# Substitutions in an antibody Fv against acylphosphatase

Acylphosphatase is a small enzyme that hydrolyses acyl phosphates. The site addressed here spanned a helix and a neighbouring strand rich in acidic side chains.

Target sequence: MSNQRIRIFVTGRVQGVFFRQTLKTRAIQNDVFGWVKNLKDGRVEAVLEGDEENVSRLIEWAHGGPANAIVEDVEIRNEKYTGEFSKFDVLY

Starting Fv: VH: EVQLVQSGAEVKKPGSSVKVSCKASGGTFLIYLVSWVRQAPGQGLEWMGGIFPKNGFKNYAQKFQGRVTITADESTSTAYMELSSLRSEDTAVYYCARRSLRLTYSGTSEYSWGQGTLVTVSS VL: NFMLTQPHSVSESPGKTVTISCTRSSGSITSTSVYWYQQRPGSAPTTVIYRNSERPSGVPDRFSGSIDSSSNSASLTISGLKTEDEADYYCQSTDIITLYRVFGGGTKLTVL

Folding the sequences together gives this model.
Amino acid sequence: MSNQRIRIFVTGRVQGVFFRQTLKTRAIQNDVFGWVKNLKDGRVEAVLEGDEENVSRLIEWAHGGPANAIVEDVEIRNEKYTGEFSKFDVLY
Amino acid sequence: EVQLVQSGAEVKKPGSSVKVSCKASGGTFLIYLVSWVRQAPGQGLEWMGGIFPKNGFKNYAQKFQGRVTITADESTSTAYMELSSLRSEDTAVYYCARRSLRLTYSGTSEYSWGQGTLVTVSS
Amino acid sequence: NFMLTQPHSVSESPGKTVTISCTRSSGSITSTSVYWYQQRPGSAPTTVIYRNSERPSGVPDRFSGSIDSSSNSASLTISGLKTEDEADYYCQSTDIITLYRVFGGGTKLTVL
């Protein structure tokens, strides 16, 4: 059992394909907390916090994304776990 | 560490086809992009196309559209590139380049190249 | 489509620093990541920079990458040049709309 906080940046055809909403649904299903948002440069950014195996499953999913997404790259940054999130939000 | 091993050199006649394989080994990885790149003698690198195996999306350079077919077999960790209607100017070293996610706890991406496959097209 | 332009060749003495440029012809250099590949004679390319400035494991920190949005270019900088750095170097980026990969023409680095 280990808690983890991961920031990801997703590059590709990843906006306008329901990436954020699908990630939220999967985060809730896996007891992962944090947020996801679109960046002005066309990427998607998310913070994923929770049990490390659950966070790992979301990161694995993010390399494919929803059906209409084409994921070019997923940058992964480890951060210090805080426990600050109680939900998973789509930010605008 | 991931290793990409390509099939051996081939000598082909004009008008025929060649199919080059690229097999990955050396760990547990999620493969999310395979590109095929060729290099004619004395020339630079030329992108031919690629595949995103997770969702099956394929993209080919316009120059090769209609002659190239790229496929992947996830069960064997092998990608394939087939080039048809070969001409002498298709003589080149053909490389696979792969991006994969190491399915370890840290989830790091790998950026690997195969050793290259020489295809010689001559009558 | 866009083009990536590199100098045909550069040379410098051992221990010195060299910079190889990679200029994008249309659209922004910042729209996708730039990769740098090293290719020694008779060998397959290897990745020395990904995501503009990141080094794969095993690549020495004397290799660095940078982006200059004002000149619409990327640069590979190699400090403390060694004779084993003598190779061809290619930049590569992606057309974000088509996902077409674009390679620069390559730069031959000679270490005198």
């Amino acid at each position: 059992m280990s808690n983890q906080r991961i920031r990801i940046f997703v590059t590709g055809r990843v906006q306008g394909v329901f990436f954020r909403q699908t990630l939220k649904t999967r985060a809730i299903q896996n007891d992962v907390f944090g947020w996801v948002k679109n960046l002005k440069d066309g990427r998607v950014e998310a913070v994923l916090e929770g049990d490390e195996e659950n966070v790992s499953r979301l990161i694995e999913w993010a390399h494919g994304g929803p059906a209409n997404a084409i994921v070019e790259d997923v940058e992964i940054r480890n951060e210090k776990y805080t426990g600050e999130f109680s939900k998973f939000d789509v930010l605008y | 560490e991931v290793q990409l091993v390509q099939s051996g050199a081939e000598v082909k006649k004009p008008g025929s086809s060649v199919k080059v394989s690229c097999k990955a080994s050396g760990g547990t990885f999620l493969i999310y992009l395979v590109s095929w790149v060729r290099q004619a003698p004395g020339q630079g690198l030329e992108w031919m196309g690629g595949i995103f195996p997770k969702n099956g999306f394929k993209n080919y350079a316009q120059k090769f559209q209609g002659r190239v077919t790229i496929t992947a077999d996830e069960s064997t960790s092998t990608a394939y590139m087939e080039l048809s209607s070969l001409r002498s100017e298709d003589t080149a070293v053909y490389y696979c380049a792969r991006r994969s996610l190491r399915l370890t706890y840290s989830g790091t991406s790998e950026y690997s190249w195969g050793q290259g496959t020489l295809v010689t097209v001559s009558s | 489509n866009f083009m990536l332009t590199q100098p045909h060749s550069v040379s410098e003495s051992p221990g010195k620093t060299v910079t190889i440029s990679c200029t994008r012809s249309s659209g922004s250099i910042t729209s996708t990541s730039v990769y740098w590949y090293q290719q020694r004679p008779g060998s397959a390319p290897t990745t020395v920079i990904y995501r503009n400035s990141e080094r794969p494991s095993g690549v020495p920190d004397r290799f660095s990458g940078s982006i200059d949005s004002s000149s619409n270019s990327a640069s590979l900088t190699i400090s403390g040049l060694k004779t084993e750095d003598e190779a061809d170097y290619y930049c590569q980026s992606t057309d974000i709309i088509t996902l077409y990969r674009v390679f620069g023409g390559g730069t031959k680095l000679t270490v005198l």

Residues are numbered sequentially along each chain, without an antibody numbering scheme. All structures were computer-generated and all effects on binding were predicted from them, not measured.

The target's helix presented S56, E60, H63 and G64, and its strand ran from I70 to I76. Initially, heavy Y32 and L101 rested against target H63, while heavy F52, heavy F57 and light L99 gathered around target I70. Light R51 and R101 formed salt bridges with target D73 and E72, respectively. Each design was made from, and compared with, the best design so far.

## Design 1: heavy L30→V, heavy L101→D, light R51→K

This design ranked far worse and could not be placed reliably on the target. Heavy L30 had only grazed target E60, but heavy L101 had covered H63, and light R51 had engaged D73, E75 and the V74 backbone. Lysine keeps arginine's charge but perhaps could not reproduce its hydrogen bonding.

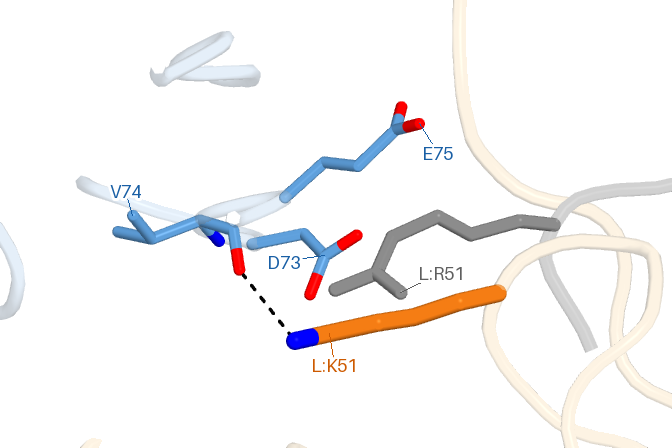
Light R51→K beside target D73, V74 and E75, with the old side chain gray, the new one orange and target residues blue. In every panel, a dashed line is a polar contact in that particular model; the discussion ignores those that don't recur across predictions.

## Design 2: heavy N55→Y, heavy Y105→H, light R51→N

These substitutions were predicted to be severely damaging, and the binding position became uncertain. Heavy Y105 had lacked a steady partner. Likelier costs were replacing heavy N55, hydrogen-bonded to the target's A69 backbone, and removing the light-chain charge facing target D73.

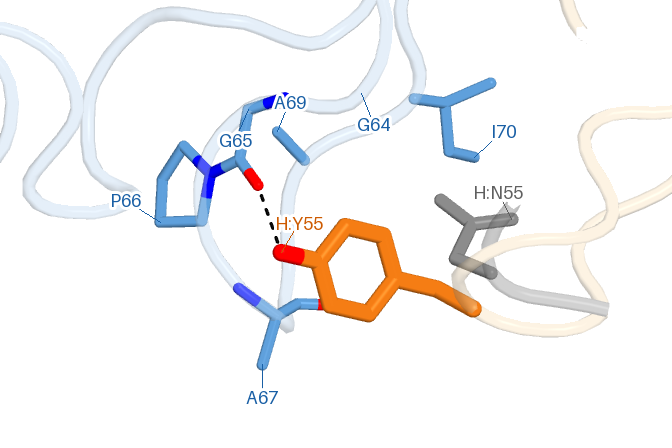
Heavy N55→Y near target G64, A69 and I70.

## Design 3: heavy F52→K, heavy L101→D, heavy L103→K

The combination ranked worse and gave no dependable complex. Charges replaced hydrophobic side chains that had met target I70, V71, H63 and, marginally, E60. The cost of shielding charges from water may have contributed.

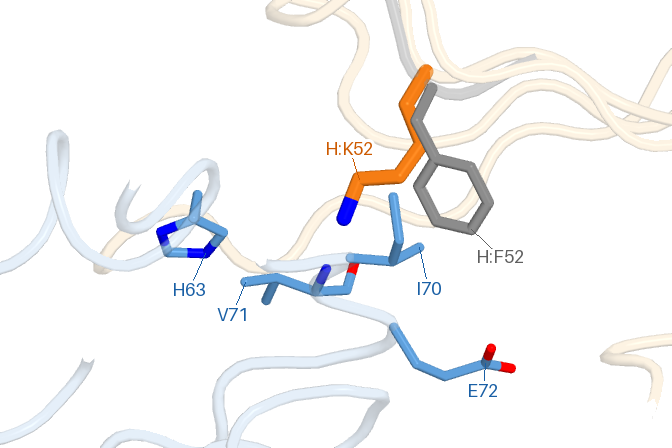
Heavy F52→K laid onto the earlier pose, near target I70, V71 and E72.

## Design 4: heavy Y32→S, heavy R99→K, heavy Y105→D

The prediction was damaging, with the new contacts unresolved. Serine probably could not cover target H63 as heavy Y32 had, and lysine may not have preserved heavy R99's hydrogen bond to the target's E72 backbone.

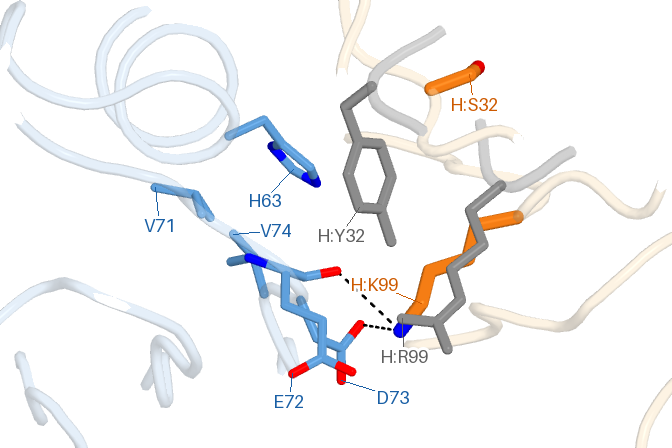
Heavy R99→K and Y32→S near target H63, E72 and D73.

## Design 5: heavy N55→D, heavy F57→Y, heavy Y105→W

This set ranked far worse, without a trustworthy placement. Unlike heavy N55, aspartate has no side-chain donor for a backbone carbonyl, a possible problem at target A69. Heavy Y57 also added a hydroxyl to a ring that had lain against target I70.

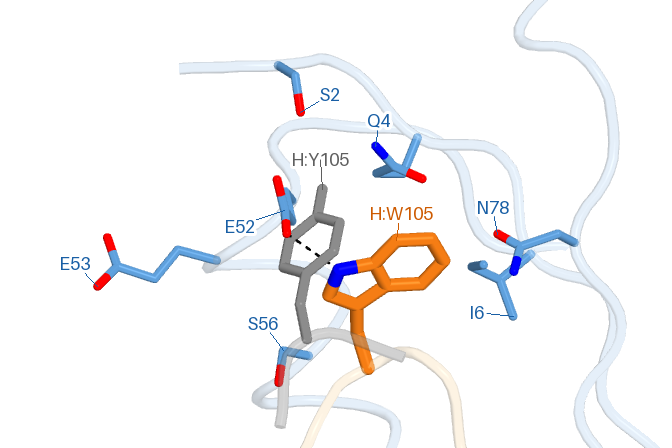
Heavy Y105→W near target E52, E53 and S56.

## Design 6: heavy Y32→L, heavy Y105→H, heavy G107→L

This design ranked better, and all three substitutions were carried forward. Heavy L32 kept the contact with target H63, and heavy H105 brushed E52 and S56. Whereas heavy G107 had scarcely reached target I76, leucine settled against S56 and I59. That added packing may have helped, though no substitution was tested alone.

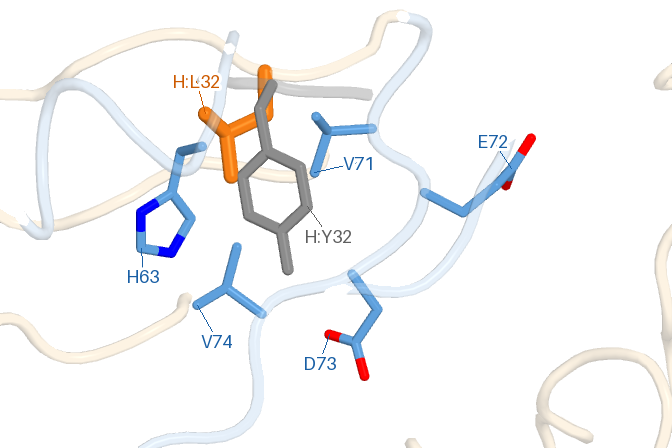
Heavy Y32→L near target H63, V71 and D73.

## Design 7: heavy K54→I, heavy F57→S, light R101→T

Against the new best design so far, this ranked worse. Heavy I54 still met target G64 but lost lysine's hydrogen bond to the G65 backbone, and heavy S57 offered target I70 a smaller surface. Light T101 gave up the salt bridge to target E72, plausibly an important loss.

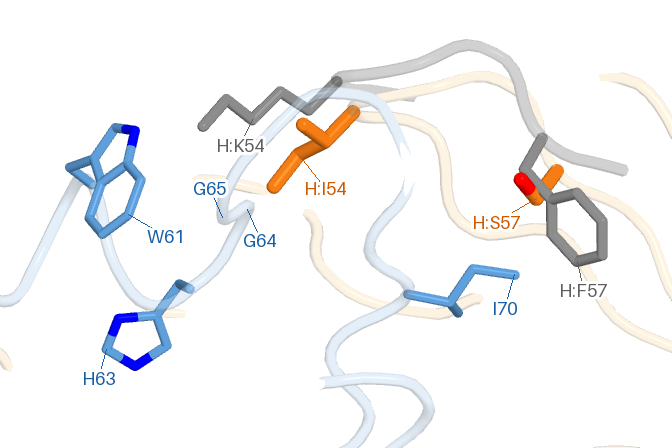
Heavy K54→I and F57→S near target G64, G65 and I70.

## Design 8: heavy L101→V, heavy L107→E, light R101→L

Together these were predicted to be damaging. The Fv shifted, heavy V101 kept target H63 but lost E60, and heavy E107 left S56 and I59. Light L101 could not pair with target E72, and a new salt bridge there from heavy R99 apparently did not offset the losses.

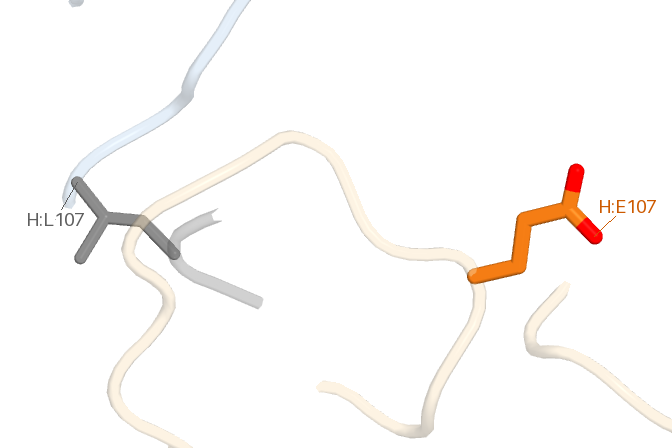
Heavy L107→E, with the old binder laid onto the new pose.

## Design 9: heavy K54→I, heavy L101→N, heavy T104→Y

Predicted to be advantageous, this became the best design so far. Heavy L101 had simply leaned on target E60 and H63. Asparagine hydrogen-bonded to H63 and the V74 backbone while touching I76, suggesting that a small amide suited the junction of helix and strand.

The Fv also shifted. Heavy I54 moved from target G64 to H63, heavy Y104 skimmed S56 and E60, and heavy L30 gained packing against E60 and H63. Heavy L107 lost target S56 and I59.

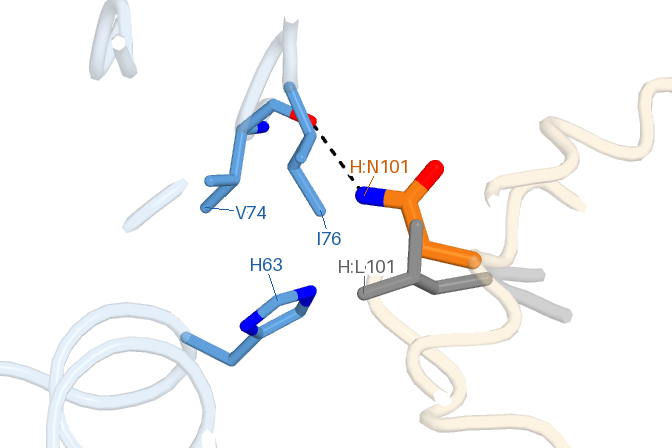
Heavy L101→N near target H63, V74 and I76, with the old binder laid onto the new pose.

## Design 10: heavy F52→Y, heavy L103→Y

The pair ranked worse. Heavy Y52 added a hydrogen bond to target E72, but heavy Y103 lost leucine's packing against I59, E60 and H63, and heavy N55 lost its bond to the V71 backbone. The new bond seemed to be worth less than the contacts surrendered.

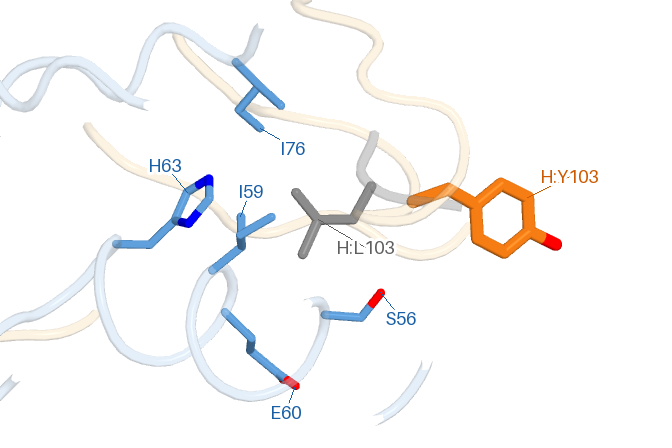
Heavy L103→Y near target I59, E60 and H63.

## Design 11: heavy F52→Y, heavy N55→Q, heavy L103→Y

This version ranked far worse. Heavy N55 had bonded to the target backbone at G64, A69 and V71, and glutamine kept only the G64 bond. The Fv shifted, pulling heavy L30 off the helix. Since only heavy N55→Q distinguished this from design 10, the longer amide probably caused the further decline.

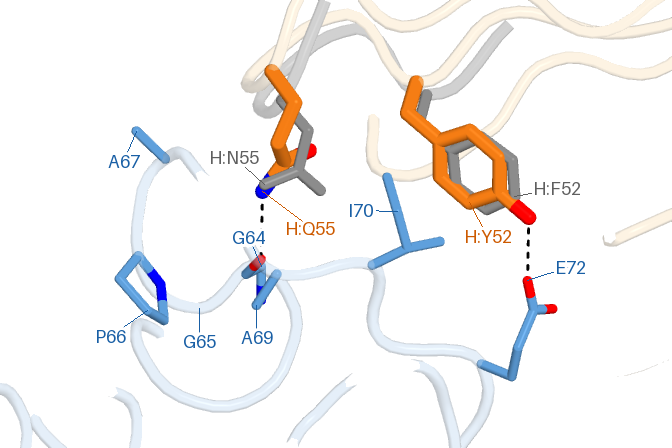
Heavy N55→Q and F52→Y near target G64, A69 and E72, with the old binder laid onto the new pose.

## Design 12: heavy L30→S, light I96→N

Severe damage was predicted, and no reliable arrangement emerged. Heavy L30 had covered target E60 and H63, whereas light I96 had hardly reached target G12, making the lost leucine the likelier cause.

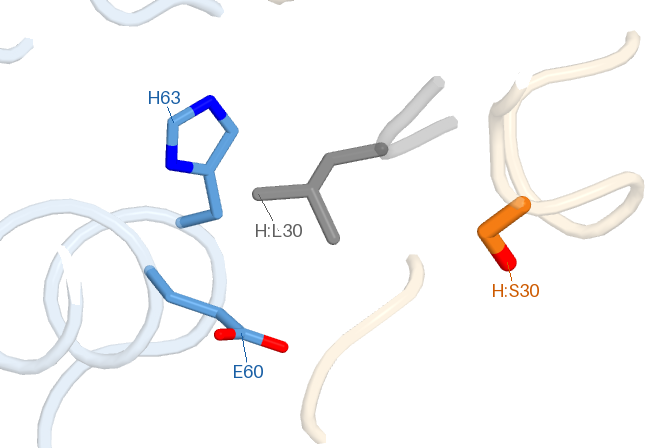
Heavy L30→S laid onto the earlier pose, near target E60 and H63.

## Design 13: heavy L32→I, heavy F57→V, heavy R99→E

The result ranked far worse, with its placement in doubt. Heavy R99 had formed a salt bridge with target E72 and lain against D73, so glutamate there was probably repelled. The other substitutions reshaped side chains that had met target H63, D73 and I70.

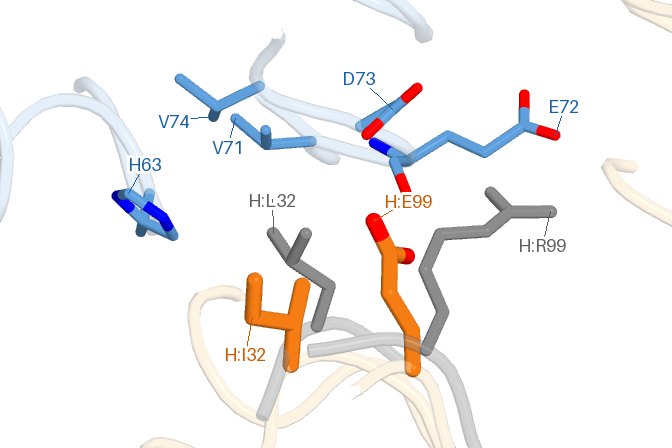
Heavy L32→I and R99→E laid onto the earlier pose, near target H63, E72 and D73.

## Design 14: heavy L30→G, heavy L33→I, heavy N101→L

These changes were predicted to be strongly damaging. In a shifted complex, heavy L101 still touched target H63 but lacked asparagine's hydrogen bonds, and heavy G30, L32 and I54 all lost contact with H63. New packing between heavy I33 and target E72 apparently could not compensate.

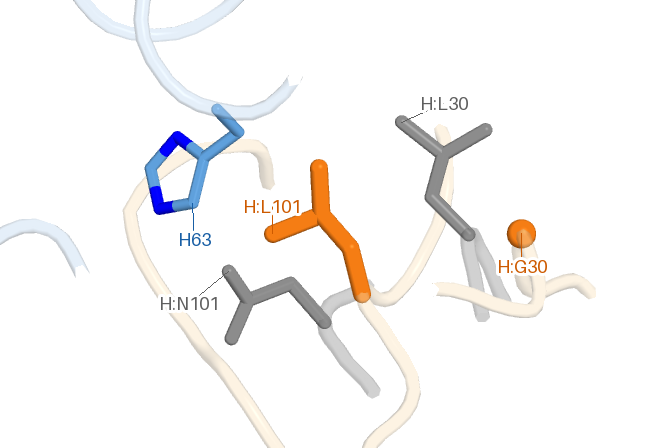
Heavy N101→L and L30→G near target H63, with the old binder laid onto the new pose.

## Design 15: heavy N101→S, heavy Y111→I, light R101→T

This design ranked far worse and had no well-defined interface. Serine may have been too short to link target H63 and V74 as heavy N101 had, while light T101 removed a positive partner for target E72.

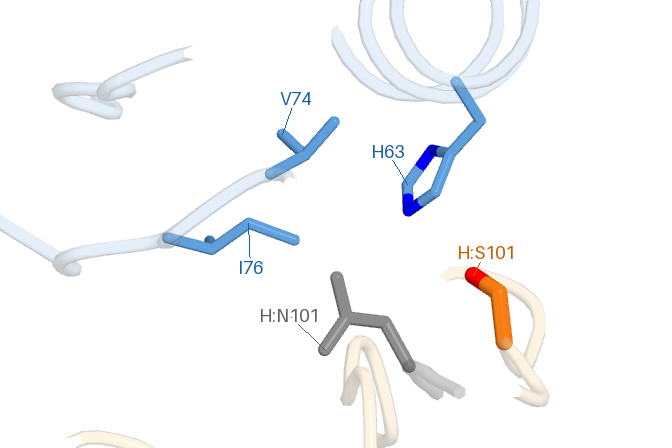
Heavy N101→S near target H63, V74 and I76.

## Design 16: heavy L107→E, heavy Y111→F

The pair ranked better and was kept. Heavy L107 had rested on target I76 and heavy Y111 had grazed D73, but neither replacement held a steady contact. Heavy L32 gained target V71, while heavy R99 lost its salt bridge to E72. These contacts did not explain the improvement. Heavy L107→E had also appeared in design 8, so its own effect remained unclear.

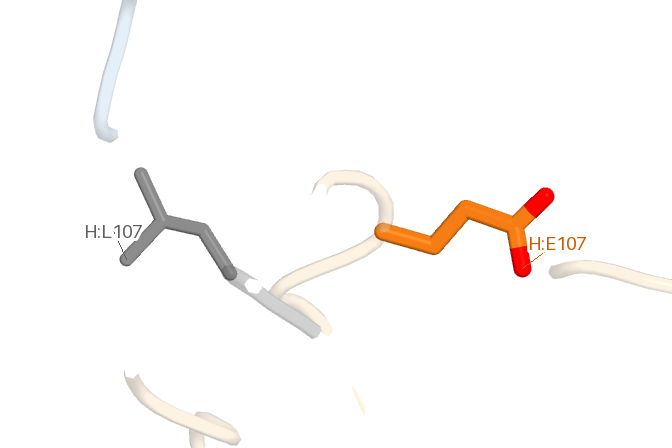
Heavy L107→E, with the previous binder laid onto the new pose.

## Design 17: heavy F52→Y, heavy Y104→K, light R51→H

The prediction was severely damaging. Light H51 hydrogen-bonded to target D73 but lacked arginine's salt bridge and its bond to the V74 backbone. Heavy K104 lost the hydrogen bond that tyrosine had by then formed with target E60. These losses presumably outweighed heavy Y52's new bond to target E72.

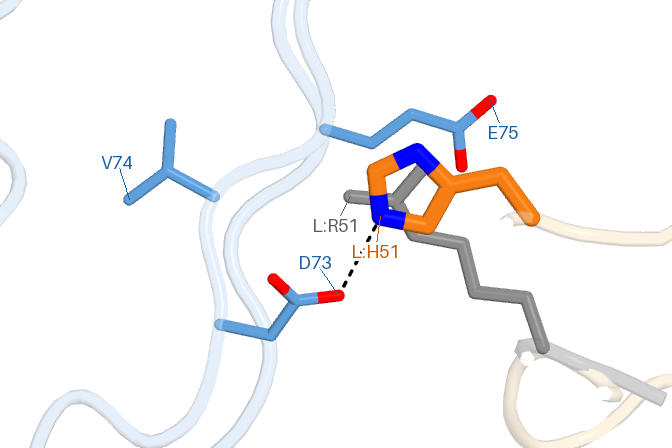
Light R51→H near target D73, V74 and E75.

## Design 18: heavy N55→Q, heavy R102→S

This design ranked worse. Heavy Q55 bonded to the target backbone at G64, G65 and P66, giving up asparagine's bonds to A69 and V71. Neither residue at heavy 102 steadily touched the target, which again pointed toward amide length.

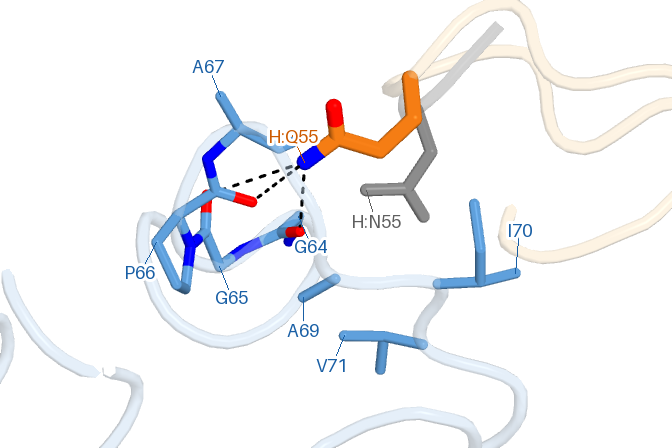
Heavy N55→Q near target G64, G65, P66, A69 and V71.

## The final design

Design 16 was the best overall and ranked far better than the start. It carried heavy Y32→L, K54→I, L101→N, T104→Y, Y105→H, G107→E and Y111→F, with the light chain unchanged, and its interface was predicted with confidence.

Final Fv: VH: EVQLVQSGAEVKKPGSSVKVSCKASGGTFLILLVSWVRQAPGQGLEWMGGIFPINGFKNYAQKFQGRVTITADESTSTAYMELSSLRSEDTAVYYCARRSNRLYHSETSEFSWGQGTLVTVSS VL: NFMLTQPHSVSESPGKTVTISCTRSSGSITSTSVYWYQQRPGSAPTTVIYRNSERPSGVPDRFSGSIDSSSNSASLTISGLKTEDEADYYCQSTDIITLYRVFGGGTKLTVL

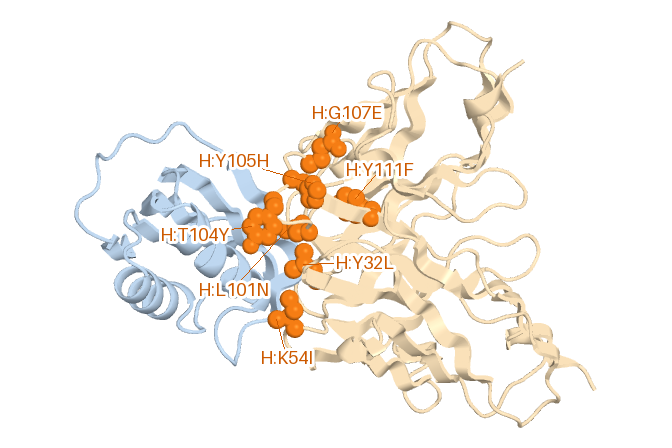
The final complex, with the target pale blue, the binder pale orange and side chains differing from the start as orange spheres.

## What this target wants from a binder

The predictions favored short amides at two positions: heavy N55 for the target backbone at G64, A69 and V71, and heavy N101 for target H63 and the V74 backbone. Around these they favored hydrophobic packing, with heavy L30, L32, I54 and L103 over the target's helix near E60 and H63, and heavy F52, heavy F57 and light L99 around target I70. Heavy Y104 added a hydrogen bond to target E60. Along the acidic strand they favored arginines, with light R51 and heavy R99 facing target D73 and light R101 facing E72.

Designs ranked worse when they replaced those arginines, altered heavy N55 or N101, shrank heavy L30, or replaced heavy F52 or L103 with lysine or tyrosine. Because substitutions came in groups, these preferences remain inferences, but together they suggest avoiding changes that trade established packing or backbone bonds for an isolated new contact.